Student: The target is a bacterial DUF433 domain-containing protein: MEEMKTNRDDYGPAVATQYAYIAQADGVRGGHAIIAGTRIGVHDVIGLLQNGETVDSVVTQSFPNLTRAQVYECLAYYEDHRGEIDVLVARQMSRETV

The starting binder is an antibody Fv: VH: QVQLQESGPGLVKPSETLSLTCTVSGGSISNSYYIWGWIRQPPGKGLEWIGSIYPGGKTSYNPSLKSRVTISVDTSKNQFSLKMNSMTAADTAVYYCARIDLRGLYTLPPSSGGYIDYWGQGTLVTVSS VL: QSALTQPPSVSGAPGQRVAISCTGSSANIADGLGVHWYQQLPRTAPKLLIYGDSNRASGVPDRFSGSQSGTSASLVITGLQPEDEADYFCQSYRLFSKRLVFGTGTKVTVL

A model of the two together, with the target as the first chain:
Amino acid sequence: MEEMKTNRDDYGPAVATQYAYIAQADGVRGGHAIIAGTRIGVHDVIGLLQNGETVDSVVTQSFPNLTRAQVYECLAYYEDHRGEIDVLVARQMSRETV
Amino acid sequence: QVQLQESGPGLVKPSETLSLTCTVSGGSISNSYYIWGWIRQPPGKGLEWIGSIYPGGKTSYNPSLKSRVTISVDTSKNQFSLKMNSMTAADTAVYYCARIDLRGLYTLPPSSGGYIDYWGQGTLVTVSS
Amino acid sequence: QSALTQPPSVSGAPGQRVAISCTGSSANIADGLGVHWYQQLPRTAPKLLIYGDSNRASGVPDRFSGSQSGTSASLVITGLQPEDEADYFCQSYRLFSKRLVFGTGTKVTVL
Repeated sequence: MEEMKTNRDDYGPAVATQYAYIAQADGVRGGHAIIAGTRIGVHDVIGLLQNGETVDSVVTQSFPNLTRAQVYECLAYYEDHRGEIDVLVARQMSRETV
Repeated sequence: QVQLQESGPGLVKPSETLSLTCTVSGGSISNSYYIWGWIRQPPGKGLEWIGSIYPGGKTSYNPSLKSRVTISVDTSKNQFSLKMNSMTAADTAVYYCARIDLRGLYTLPPSSGGYIDYWGQGTLVTVSS
Repeated sequence: QSALTQPPSVSGAPGQRVAISCTGSSANIADGLGVHWYQQLPRTAPKLLIYGDSNRASGVPDRFSGSQSGTSASLVITGLQPEDEADYFCQSYRLFSKRLVFGTGTKVTVL
């Protein structure tokens, strides 16, 4: 498989959190918590789970290149940051229905 | 080099079911970085996404078509298929299969994803009595 | 499903610059994996031109460029050539709902 060439513009370096797989980076998903090294937000994972998916369906179907450990860490982050993530999920649900 | 080729009837009678198959060569349909889509274009009009399927079988459909559309995958034949029920004259269009690259989900910018990097040649489907 | 809005047509003489806008709800453009662009020459399948706002696909000349700012994206063709006469479509991908959203399309005419 051949990777397309990428351009490095308009994004800051990732900033680690106390979670092994969770980071933030300026210009990526509005600076919100993401799975480190990806564009997948914690709120994307939590939103899918709240919308009826399971950890298994996330890692086998929706985001098949994530590990279960990454998804479980999104859940752990969510337990510590419910207000933050609930707002993001609600905002995303509103955008997706339009 | 990846190639996609649509196959199926070019003429469908009203109320019947359209059945199209896309054969993928030069790459594996099971590659988890890609999803596989159907797009249509009525003559002289724009592009409309019909739906997509992930290698594991999960589907996503255009809400306006969801009630009549089924997309399936056969990994052993390196193929995916479209069935669309209750065809009408308004469904006359060129139908394209497509590969959608999602690698950018799993990398930081400037990489990207969610675009079609390979299109089929397209097949005209006419709905006529 | 909602579309991204493009002007129906733009035109220019050979050598000139044309720009095509692509606008959606602020949520559709400002978040996600970027805006992508396709060129559809007459009677052919579309082909990828620009991905991730500004990245040219393999073999695409430098006279094609893309950009995104907040609530809209833009495709610019400089040094317009007769072979650039085609339909151009923008597209975005909605990550959560897993939907592709196409623009309404723009016909570029070379005068």

How does it sit?

Tutor: Every structure and outcome here is computed, not measured. Binder residues are marked HC (heavy chain) or LC (light chain), numbered sequentially; unmarked residues are the target's. HC L105 and Y106 in CDR-H3 cover I40 and F63. In CDR-L3, LC F96 rests against the helical residues G47, L48, Q92 and M93. LC D31 forms salt bridges with R29 and R95.

Student: Does HC T to G at position 107, with LC F to Y at position 96, weaken or strengthen the association?

Tutor: It is predicted to strengthen it, making this mutant the baseline. HC 107 only grazes the target either way. The tyrosine keeps much of the ring packing, reaches D44 and hydrogen-bonds to the H43 backbone. Its hydroxyl plausibly helps, though both replacements arrive together and the pose shifts.

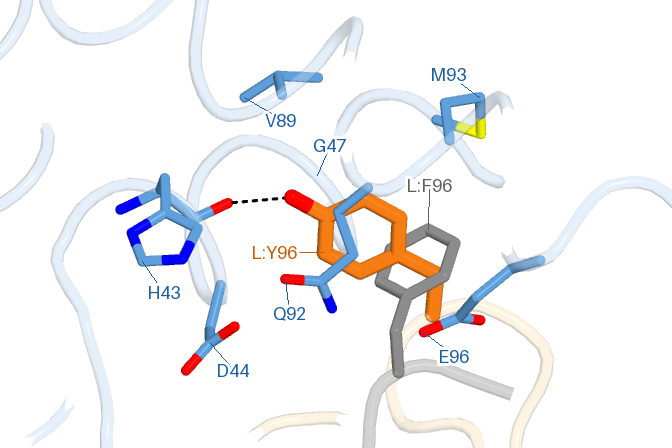
LC F to Y at position 96 near H43, D44 and M93, with the old side chain gray, the new orange and target residues blue. In every panel, a dashed line is a polar contact in that particular model; the description keeps to bonds found in a majority of the models.

Student: Could HC S to K at position 32 weaken the interaction?

Tutor: Unlikely; predicted binding stays similar, so the baseline stands. This CDR-H1 serine hydrogen-bonds to N65. Lysine bonds through its backbone instead and leans on P64, apparently an even trade.

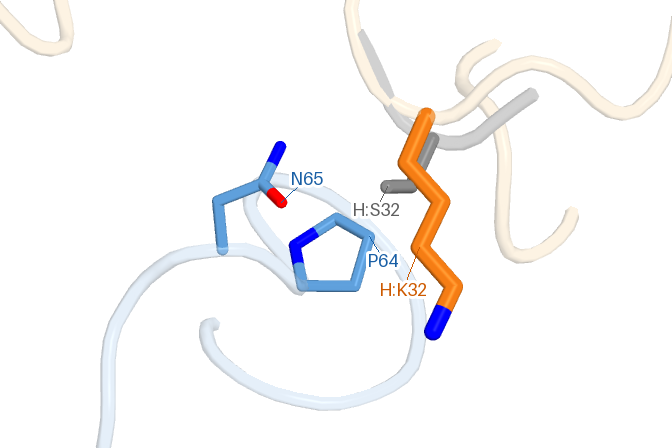
HC S to K at position 32 beside P64 and N65.

Student: How would you characterise the impact of HC G to E at position 107 with HC S to Y at position 111?

Tutor: The modelled bound state is greatly destabilised. Tyrosine loses serine's hydrogen bond to the N7 backbone, glutamate gains no real contact, and the pose moves. Larger side chains may disturb CDR-H3 here.

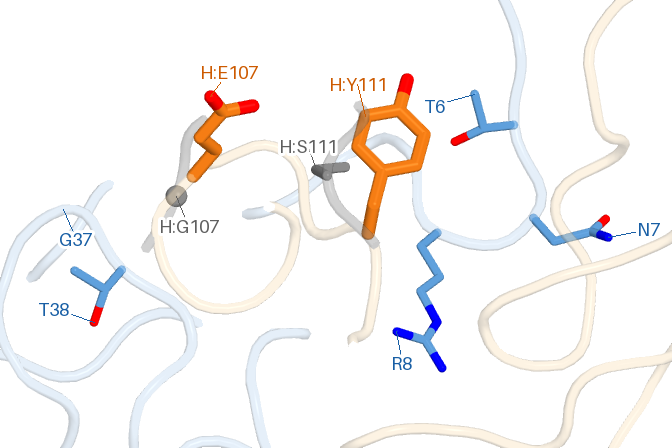
HC G to E at position 107 and S to Y at position 111 near N7, G37 and T38.

Student: Does LC S to Y at position 26, with LC G to W at position 32, weaken or strengthen binding?

Tutor: Neither, by prediction, and both are dropped. In CDR-L1, tyrosine adds packing against R95, while tryptophan keeps glycine's backbone bond to R39, which needs no particular side chain.

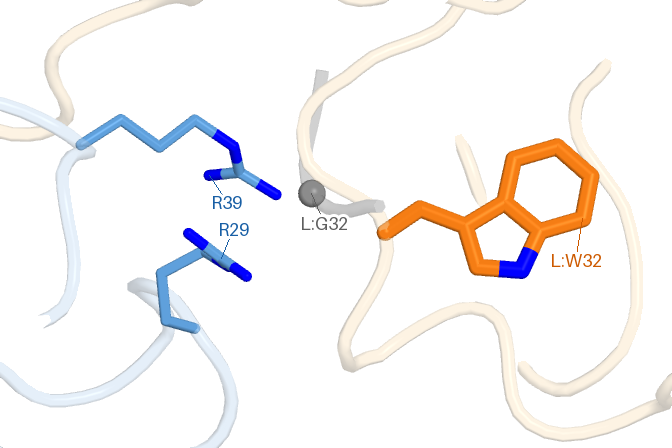
LC G to W at position 32 beside R29 and R39.

Student: Could LC D to R at position 53, with LC Y to N at position 96, weaken the interaction?

Tutor: Yes, the prediction is weaker binding. Arginine reaches the G27 backbone from CDR-L2. Asparagine still bonds to H43 but leaves G47, M93 and E96, suggesting that the hydrogen bond cannot substitute for the ring's broad surface.

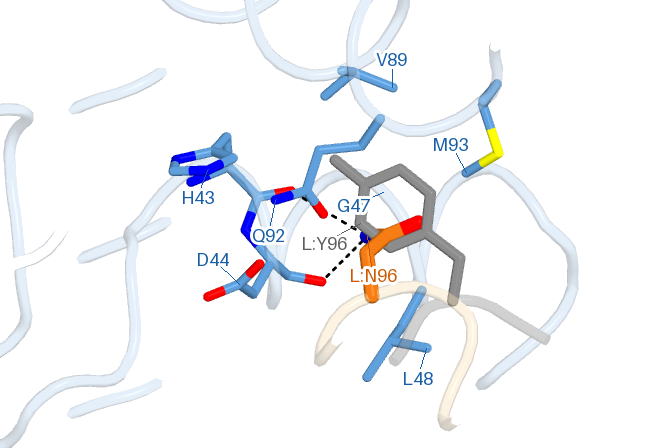
LC Y to N at position 96 among H43, G47 and M93.

Student: What do LC R to G at position 94 and LC L to V at position 95 do to the bound state?

Tutor: They are predicted to stabilise it, and both join the baseline. Glycine gives up arginine's packing on E96. Valine retains D44 and the backbone bond to E96 and adds F63, while LC Y96 reaches L48. Smaller residues may let CDR-L3 seat better, though neither is tested alone.

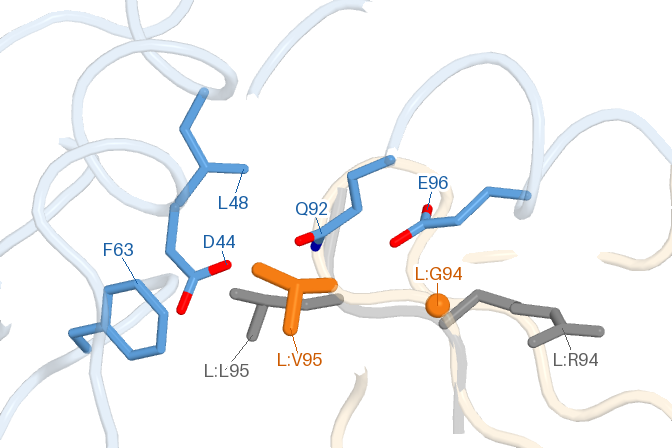
LC R to G at position 94 and L to V at position 95 near D44, F63 and E96.

Student: Does HC P to G at position 55, with HC L to I at position 105, weaken or strengthen the association?

Tutor: Predicted binding is about the same, so the baseline stays. Glycine loses P64, and isoleucine leaves R39 and I40. In the shifted pose, HC Y33 and L102 meet P64, perhaps compensating.

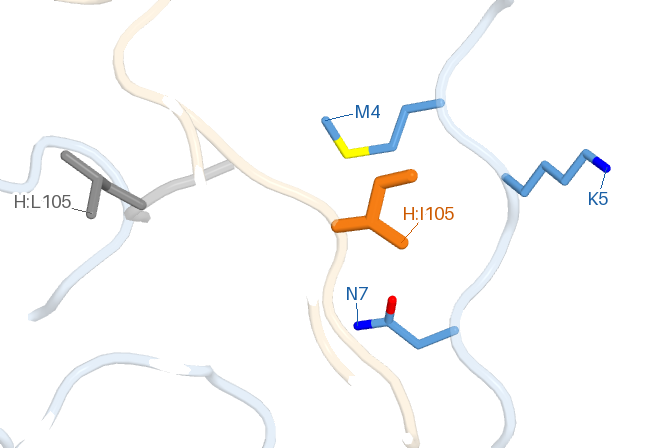
HC L to I at position 105 near M4, K5 and N7, with the old binder overlaid on the new pose.

Student: Could HC S to V at position 112 weaken the interaction?

Tutor: Unlikely; it is expected to strengthen it, and valine enters the baseline. Both residues merely brush R39, so direct contact doesn't explain the gain. Elsewhere, HC Y54 meets S62 and LC D31 packs against R95; the branched side chain might act through CDR-H3's shape.

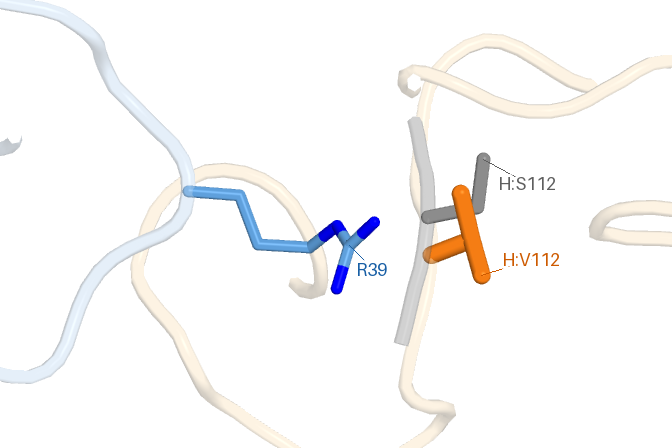
HC S to V at position 112 beside R39.

Student: How would you characterise LC Y to N at position 93 with LC Y to R at position 96?

Tutor: The computed bound state is strongly destabilised. Asparagine loses the backbone bond to R95. Arginine bonds to the G47 backbone but abandons H43, D44, L48 and E96. A flexible, charged chain probably fills this site less well than a ring, though either replacement could be responsible.

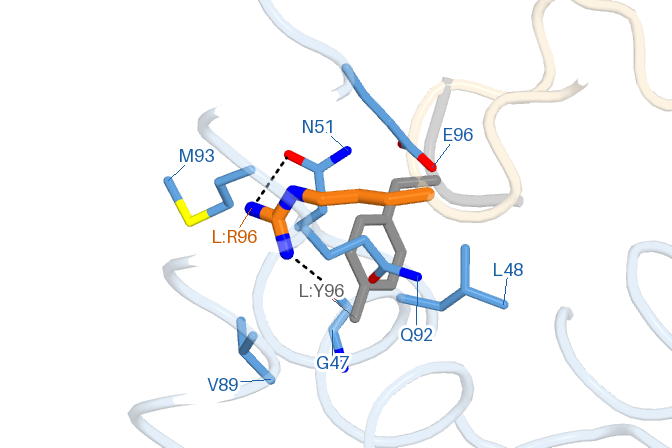
LC Y to R at position 96 near G47, Q92 and M93.

Student: Does HC G to E at position 56, with LC A to S at position 30, weaken or strengthen binding?

Tutor: It weakens predicted binding sharply. Both positions make only glancing contact before and after, but the pose shifts and HC S32 loses P64 and N65. CDR-H2 may need glycine's backbone freedom.

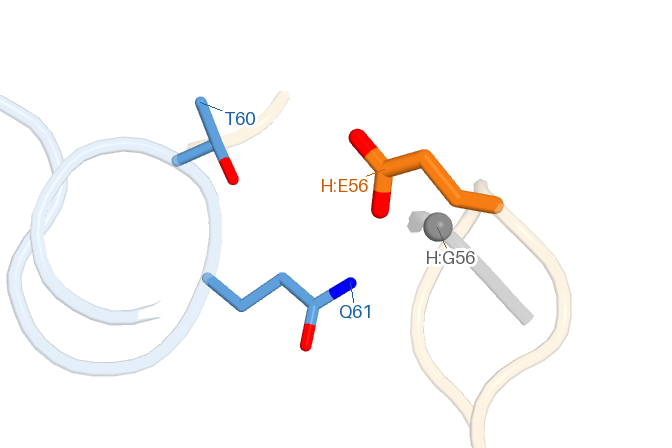
HC G to E at position 56 near T60 and Q61, with the old binder overlaid on the new pose.

Student: Could HC Y to H at position 54, with LC S to I at position 97, weaken the interaction?

Tutor: Yes, it likely weakens it greatly. Histidine loses tyrosine's contact with S62. Isoleucine keeps the backbone bond to E96 but lacks serine's hydroxyl, a natural partner for glutamate. HC S32 also loses its bonds to N65, so the cause is uncertain.

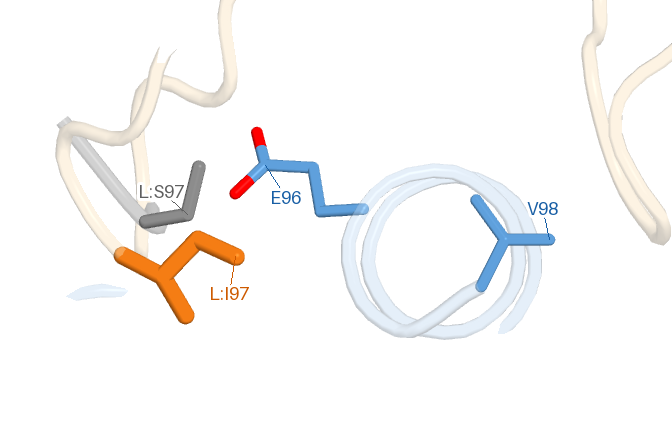
LC S to I at position 97 beside E96 and V98.

Student: What is the impact of HC S to G at position 111?

Tutor: The modelled bound state is essentially unaltered, and serine stays. By now it only skims R39, so removing it plausibly costs little. HC Y54 also leaves S62, suggesting that contact is dispensable.

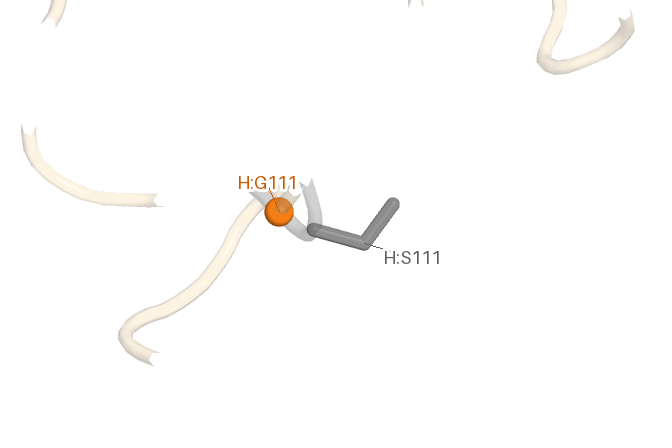
HC S to G at position 111, with no target residue close enough to draw.

Student: Does HC S to Q at position 32, with HC L to W at position 105, weaken or strengthen the association?

Tutor: It is predicted to weaken it. Glutamine still hydrogen-bonds to N65 but loses the backbone bond. Tryptophan keeps R39 and I40 and adds F63. The pose shifts, and the contacts leave the decline largely unexplained.

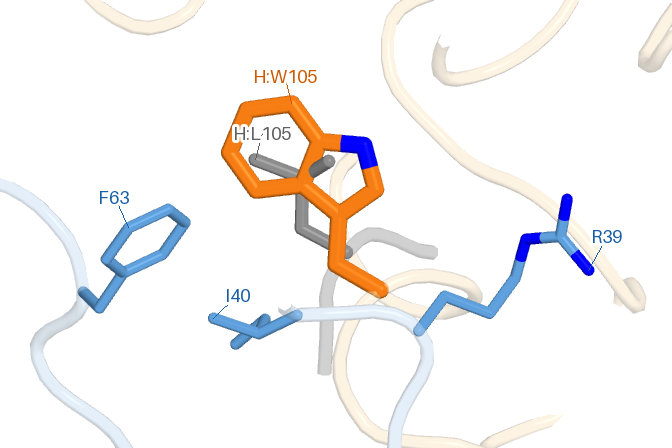
HC L to W at position 105 beside R39, I40 and F63.

Student: Could HC G to H at position 104 weaken the interaction?

Tutor: Yes, predicted binding falls steeply. Either residue scarcely meets R39, yet HC S32 loses its backbone bond to N65 and LC D31 its packing on R95. Glycine may permit a CDR-H3 conformation that histidine strains.

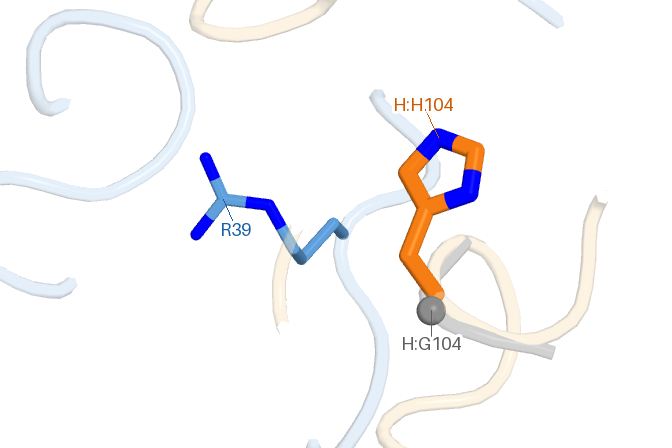
HC G to H at position 104 beside R39.

Student: How would you characterise HC K to H at position 58?

Tutor: The computed bound state is about as stable, so lysine remains. Both residues lie against Q61, suggesting that a full positive charge is unnecessary here.

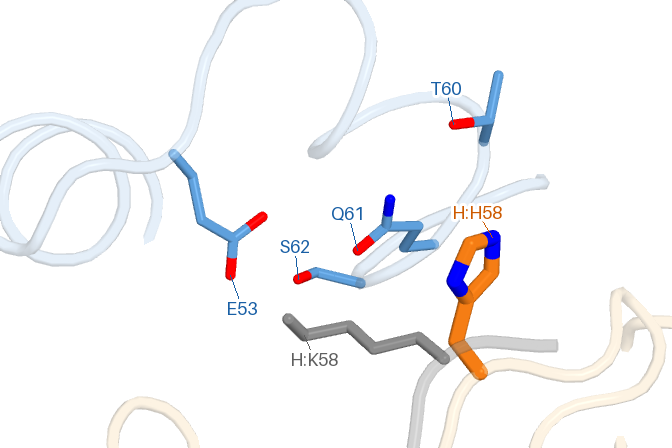
HC K to H at position 58 near E53, Q61 and S62.

Student: Which design is best overall?

Tutor: The one carrying HC G107 and V112 with LC G94, V95 and Y96. It is predicted to bind far better than the start, with a confidently modelled interface: VH: QVQLQESGPGLVKPSETLSLTCTVSGGSISNSYYIWGWIRQPPGKGLEWIGSIYPGGKTSYNPSLKSRVTISVDTSKNQFSLKMNSMTAADTAVYYCARIDLRGLYGLPPSVGGYIDYWGQGTLVTVSS VL: QSALTQPPSVSGAPGQRVAISCTGSSANIADGLGVHWYQQLPRTAPKLLIYGDSNRASGVPDRFSGSQSGTSASLVITGLQPEDEADYFCQSYGVYSKRLVFGTGTKVTVL

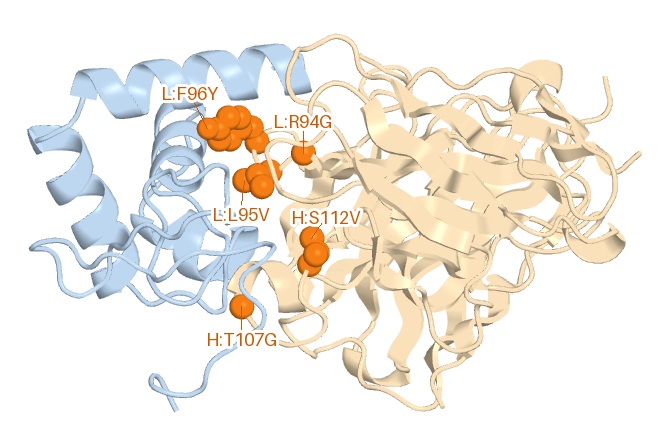
The final complex, with the target pale blue, the binder pale orange and changed side chains as orange spheres.

Student: What does this target want from a binder?

Tutor: The predictions favor an aromatic side chain at LC 96, with tyrosine spanning the helices and bonding to H43. Around it, they favor compact LC G94 and V95 and a hydroxyl at LC 97 for E96, though these preferences come from paired replacements. LC D31 and K98 provide opposite charges for R95 and E53, HC Y106 covers I40 and F63, and HC S32 bonds to N65.

Away from the main contacts, they favor valine at HC 112 and glycine at HC 104. Avoid histidine at HC 104 and, more tentatively, glutamate at HC 56 or 107 and asparagine or arginine at LC 96.